The target was a nucleotidyltransferase domain-containing protein from the Bacteroidota/Chlorobiota group.

Target sequence: MDQAAVLEIVHRYAEAIREKFEFNRLFLFGSYAKGSFHEDSDIDIAVVFSDFDNALYMQWELMRLRRDLDIRIEPHPFRERDFEVSNPLVHEILQSGLEIKAEKVQH

Starting nanobody, numbered sequentially along the chain: QVQLQESGGGLVQAGGSLRLSCTYSGQVSSIRSLGWFRQAPGKERETVATIFTRTGFTQYADAVKGRFTISRDNAKDTVYLEMNSLKPEDTAVYYCASYDLEGGRAVEPNWGQGTQVTVSS

Predicted complex (target, then binder):
């Protein structure tokens, strides 16, 4: 229920995504990042990819990966070229979001 | 299940404008994203524009960015594609599509039947 517990869920989700897709950056944003959440709040997660063609398909794939973790996860896929501060949503993510950084590049 | 109905296609001269409409019905509260796609003769279907329903975030194909605008009217359960500065290359059948809350049941978006847009030179 607290932010620390949500961050653990988000880290596990990032690992689940990495098993199937390469992504550049991942952020927790929205109420859980701001500390304004309640029990029905979505866990808003931005996932930034180099590119993709079909955003609806990408969102569907990301929604499938939440099933064994937390059904409150709400994934938001972005292409890198659309992830610009001039967009108000991206500005919010960069201003108040929490980036989940890869600790190591593994080969 | 969500049902989609496109309208507004037609013949227009290059440089002209056209607005496509897609009315959605059924379990509309389950819709997570909506989009416009197009298929020209002899080509693969391609993404034109998408909108995520919770955030309103939009994404566009490079070929249409700055000329086309996707928007949504929740009161009318309708998503629009405003097409300006039309080119002959925009000639295609345009399809509306949605991804719904029941996405675990299907791997592909729901599709409308399409509306023809023809841009004459």
């Amino acid at each position: 229920m607290d932010q620390a517990a949500v961050l653990e869920i988000v880290h596990r989700y990032a690992e689940a995504i990495r098993e199937k897709f390469e992504f550049n950056r991942l952020f927790l944003f929205g109420s859980y990042a701001k500390g304004s959440f309640h029990e029905d709040s979505d866990i808003d997660i931005a996932v930034v990819f180099s590119d993709f063609d079909n955003a609806l398909y990408m969102q569907w794939e990301l929604m499938r990966l939440r099933r064994d973790l937390d059904i409150r996860i709400e994934p938001h896929p972005f292409r890198e070229r659309d992830f610009e501060v001039s967009n108000p949503l991206v500005h919010e993510i960069l201003q108040s979001g929490l980036e989940i950084k890869a600790e190591k590049v593994q080969h | 299940q969500v049902q989609l109905q496109e309208s507004g296609g037609g013949l227009v001269q290059a440089g002209g404008s056209l607005r496509l409409s897609c009315t959605y019905s059924g379990q509309v509260s389950s819709i997570r994203s909506l989009g416009w796609f197009r298929q020209a003769p002899g080509k693969e279907r391609e993404t034109v524009a998408t909108i995520f329903t919770r955030t309103g975030f939009t994404q566009y194909a490079d070929a249409v960015k700055g000329r086309f605008t996707i928007s949504r009217d929740n009161a009318k359960d309708t998503v629009y594609l405003e097409m300006n500065s039309l080119k002959p290359e925009d000639t295609a059948v345009y399809y509306c599509a949605s991804y719904d809350l029941e996405g675990g049941r299907a791997v592909e978006p729901n599709w409308g039947q399409g509306t023809q847009v023809t841009v004459s030179s």

Nothing was measured here: structures and outcomes alike were computed predictions.

The first variant changed the binder's CDR3, G to T at position 103 and A to P at position 106. In terms of predicted binding, it improved on the starting design. A106 had only grazed target W60, whereas P106 rested against target M63 and R64. Position 103 made no lasting contact either way, so proline's rigid ring was the likelier contributor, though neither mutation was tested alone. Both were carried forward as the running best.

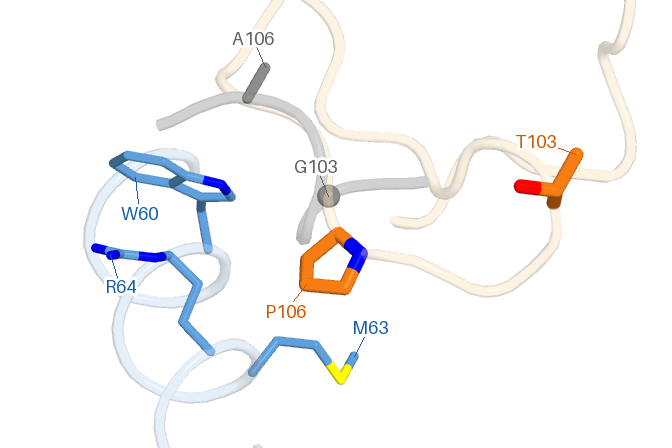
A to P at position 106 and G to T at position 103 near target W60, M63 and R64, with old side chains gray, new ones orange and target residues blue. The close-ups each come from a single predicted structure, whose polar contacts are dashed; only those that persist from model to model count as bonds in the text.

Next came G to Q at position 35 and V to I at position 107, a large predicted regression from the running best. Q35 hydrogen-bonded to target N54 and met L56, but binder F37 and T50 lost their packing on that leucine. I107 lacked the valine's faint touch on target W60. The pair was set aside.

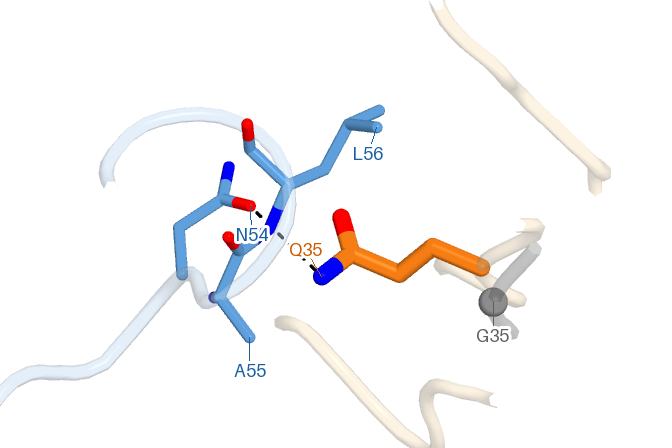
G to Q at position 35, beside target N54, A55 and L56.

With R to S at position 32 in place, modelled binding was far weaker than for the running best. This CDR1 arginine had formed a salt bridge with target E74. Serine, short and uncharged, hydrogen-bonded to target Q59 instead, apparently a poor exchange, and binder Y99 lost its packing on target Q59 and M63.

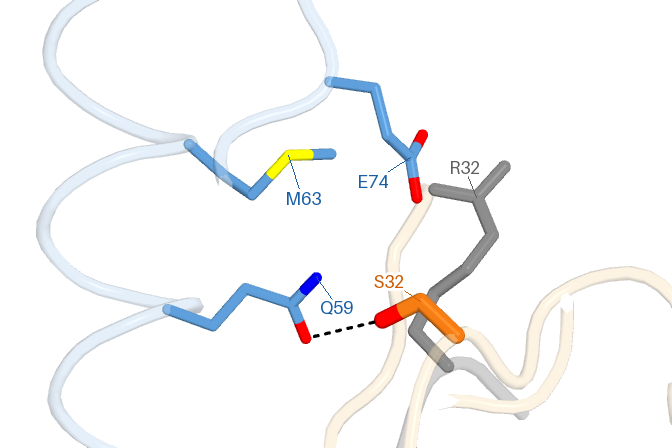
R to S at position 32, with target Q59, M63 and E74.

Incorporating R to K at position 54 was predicted to boost affinity, and this variant became the running best. Both residues bridged from CDR2 to target D42 and D44, as suits a positive side chain facing an acidic patch. The contacts did not explain the preference for lysine.

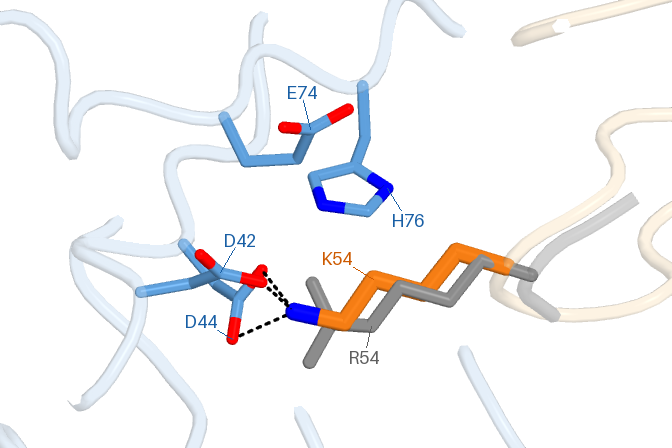
R to K at position 54, with target D42, D44, E74 and H76.

With K to R at position 54, P to L at position 106 and E to D at position 108, the computed association seemed to deteriorate. R54 kept both salt bridges. L106 lay against target W60 instead of M63 and R64, and the shorter D108 lost the glutamate's contact with W60. Any of the three could have contributed, and none was kept.

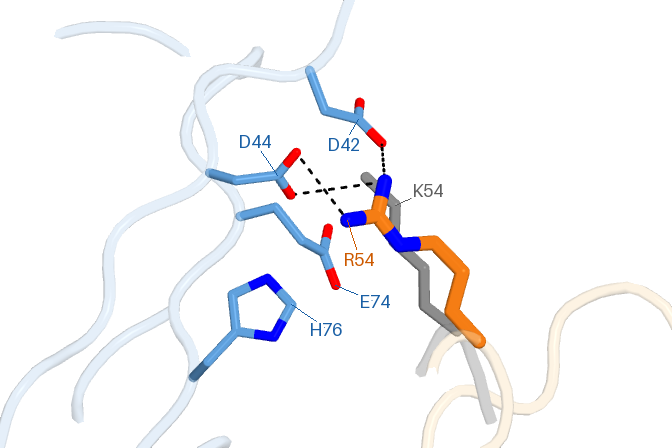
K to R at position 54, near target D42, D44, E74 and H76.

Relative to the running best, F to N at position 52 greatly weakened the predicted association. The CDR2 phenylalanine had nestled against target A55, Q59 and P77. Asparagine hydrogen-bonded to target E74, and the binder docked differently, suggesting that the ring had helped fix its orientation.

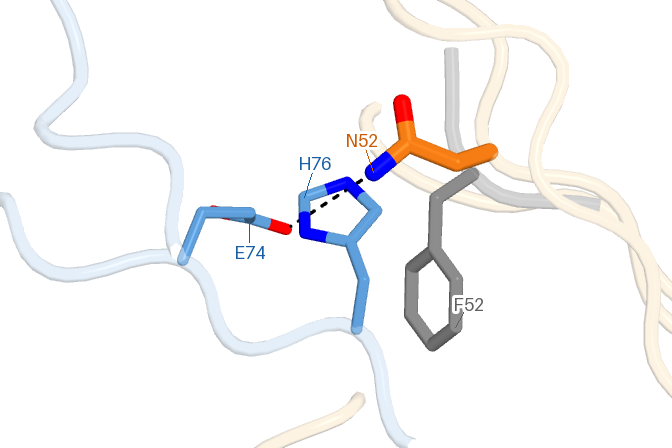
F to N at position 52, with the old binder overlaid on the new pose near target E74 and H76.

In terms of predicted binding, R to N at position 32 with P to F at position 109 was a long step backward. N32 lost the salt bridge and only brushed target M63 and E74. P109 had touched target L56 and W60, whereas F109 lay against N54, L56 and Y57. Binder E108 also left W60, so lost charge pairing and lost tryptophan packing were both plausible causes.

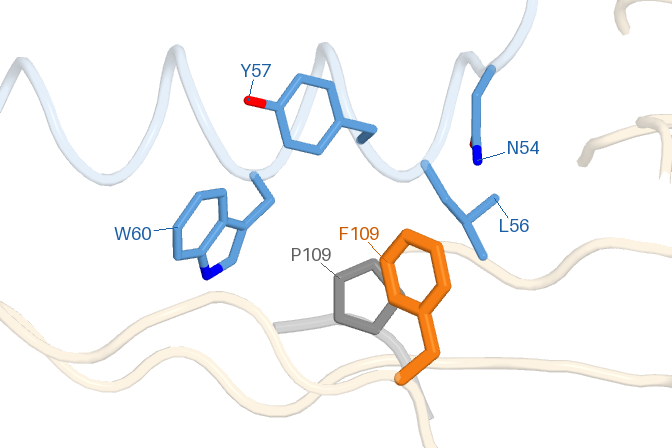
P to F at position 109, among target N54, L56, Y57 and W60.

The next variant, L to R at position 101, was a steep regression in modelled binding. The CDR3 leucine had made a hydrophobic contact with target M63. Arginine gave this up and merely skimmed target R66, whose like charge probably made it a poor neighbor.

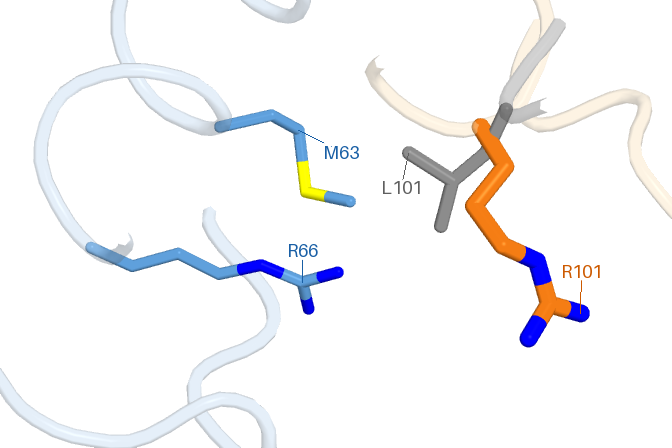
L to R at position 101, with target M63 and R66.

With T to Q at position 50, F to Y at position 57 and Y to E at position 99 in place, predicted binding was much weaker. T50 had touched target A55 and L56; F57 had covered target F78, D82, N87 and L89; and Y99 had spanned target L56, Q59, W60 and M63. The variant could not be placed reliably, so its contacts were unknown. Putting a charge on the largely nonpolar surface under Y99 was one possible cause.

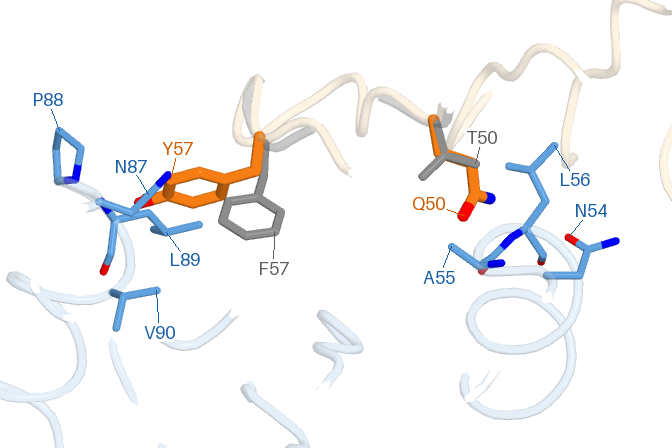
F to Y at position 57 and T to Q at position 50, overlaid on the earlier pose near target A55, L56, N87 and L89.

Incorporating S to Y at position 33 was predicted to reduce affinity sharply. The small CDR1 serine had sat against target L56 and hydrogen-bonded to target Q59. No dependable arrangement emerged for the variant, perhaps because tyrosine had too little room.

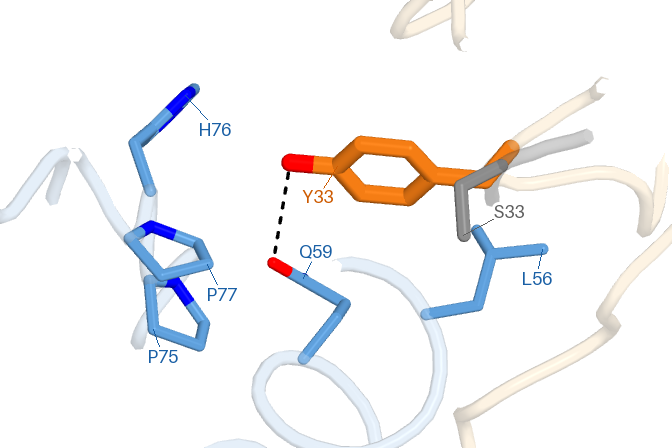
S to Y at position 33, near target L56, Q59, H76 and P77.

With S to D at position 33 and T to S at position 50, the modelled association seemed to deteriorate badly. D33 scarcely met target L56 and Q59, losing the hydrogen bond, while S50, a methyl group smaller than threonine, retained target L56 but lost A55. Binder F52, F57 and Y99 each lost some packing too, so the disturbance appeared to spread.

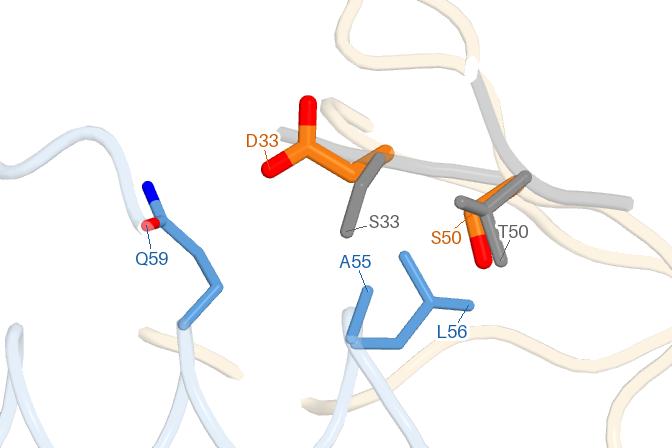
T to S at position 50 and S to D at position 33, with target A55, L56 and Q59.

Relative to the running best, F to I at position 52 greatly weakened the computed association. Isoleucine lost target A55 and P77 and only grazed target Q59. Since both a polar and a branched hydrophobic replacement had fared poorly, this site probably needed the reach and flat face of the ring.

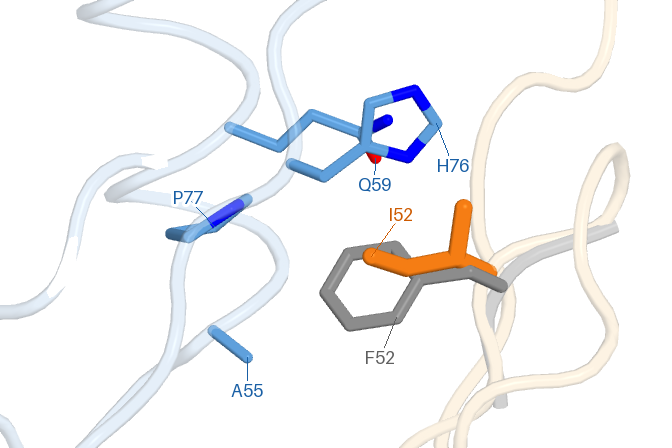
F to I at position 52, with target A55, Q59, H76 and P77.

In terms of predicted binding, combining R to K at position 32, L to Q at position 34 and Y to V at position 99 was a major step backward. In an altered pose, K32 formed salt bridges with target D42 and E74, Q34 lost a marginal touch on target L56, and V99 kept none of tyrosine's broad packing. That last loss was a likely cause, though it was not isolated.

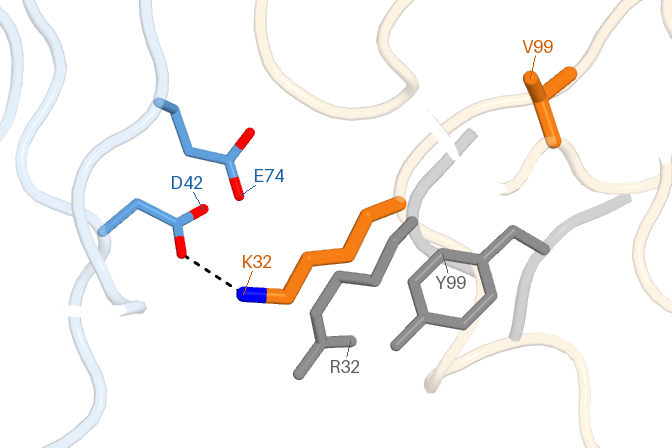
Y to V at position 99 and R to K at position 32, with the old binder overlaid on the new pose near target D42 and E74.

Then came G to Q at position 35, T to G at position 103 and V to I at position 107, a predicted improvement that became the running best. Where glycine had hardly reached target L56, Q35 lay against it and hydrogen-bonded to target N54, although binder F37 lost contact with both. I107 preserved valine's backbone hydrogen bond to target W60. Position 103 still made no lasting contact, but the neighboring G104 backbone now bonded to target R66, and binder Y99 gained a hydrogen bond to target Q59.

The same Q35 and I107 had fared very poorly alongside binder T103 and R54. Glycine's flexibility may have let CDR3 accommodate them, but K54 also distinguished the two variants. The value of a mutation depended on its background.

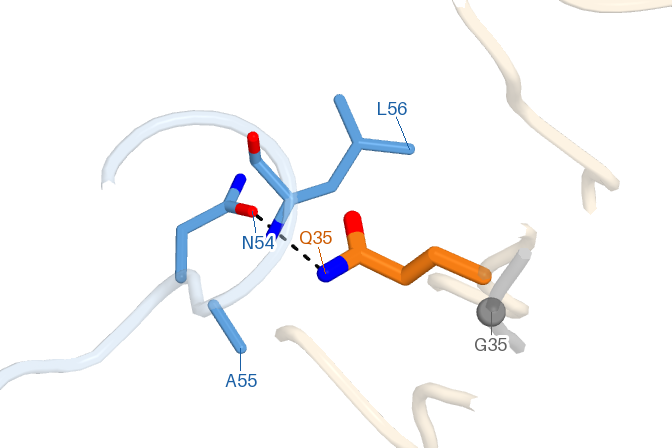
G to Q at position 35, with target N54, A55 and L56.

With T to N at position 50 and G to E at position 104 in place, modelled binding was far weaker than for the running best. E104 made a salt bridge with target R67 in place of the backbone bond to R66. N50 left target A55 and only brushed L56, while binder S33 lost its hydrogen bond and binder L101 lost target M63. The new charge pair apparently could not repay these losses.

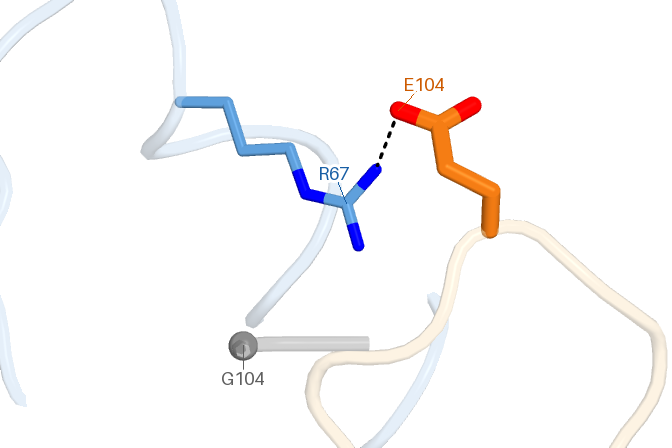
G to E at position 104, with the old binder overlaid on the new pose near target R67.

Incorporating K to R at position 54 and P to A at position 106 was predicted to leave affinity about the same, and the running best stood. R54 paired with target D42 and E74 rather than D42 and D44. A106 only skimmed target W60, M63 and R64, where proline had packed. The contacts did not explain why this cost so little.

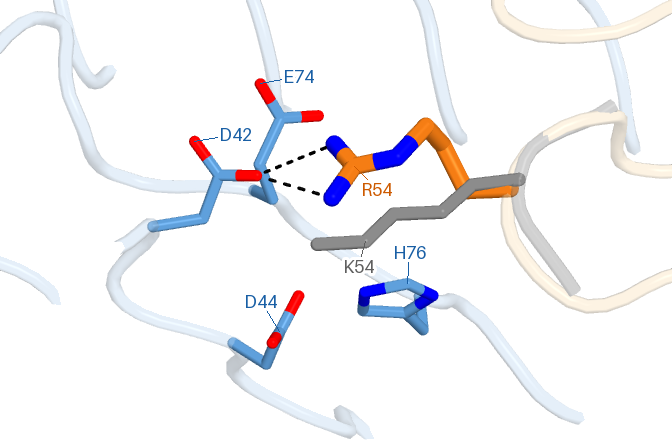
K to R at position 54, beside target D42, D44, E74 and H76.

The best design overall carried G to Q at position 35, R to K at position 54, A to P at position 106 and V to I at position 107, with position 103 back to glycine. Its interface was confidently modelled, and its predicted binding was far better than that of the start.

Final sequence: QVQLQESGGGLVQAGGSLRLSCTYSGQVSSIRSLQWFRQAPGKERETVATIFTKTGFTQYADAVKGRFTISRDNAKDTVYLEMNSLKPEDTAVYYCASYDLEGGRPIEPNWGQGTQVTVSS

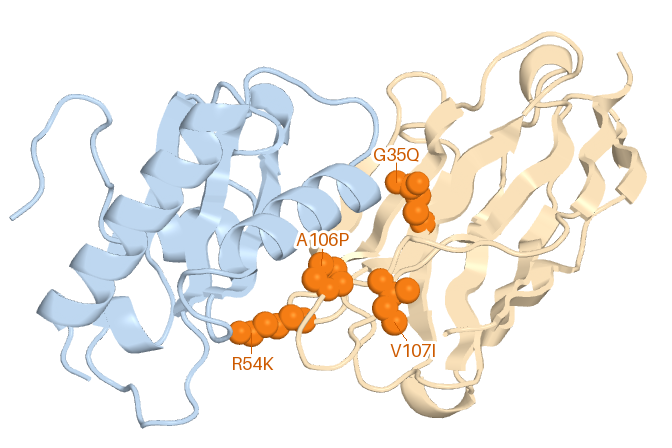
The final complex, with the target pale blue, the binder pale orange and side chains that differ from the start as orange spheres.

The predictions favored a binder that covered the target helix from A55 to R64 and offered positive charge to D42, D44 and E74. Single mutations gave the clearest support for an aromatic F52, a small hydrogen-bonding S33, a hydrophobic L101 and a long, positive R32. At binder position 54, lysine was preferred when compared alone, though arginine was tolerated.

The favored binder also kept aromatic Y99 along the helix, F57 against target F78 and L89, and compact T50 on target A55, although these were changed only in combinations. Its CDR3 gathered P106, E108 and P109 around target W60, and Q35 with I107 was favored only alongside G103 and K54. The predictions argued against shrinking the aromatic residues, adding bulk at position 33, removing the charge at position 32, or trading established packing for an isolated polar contact.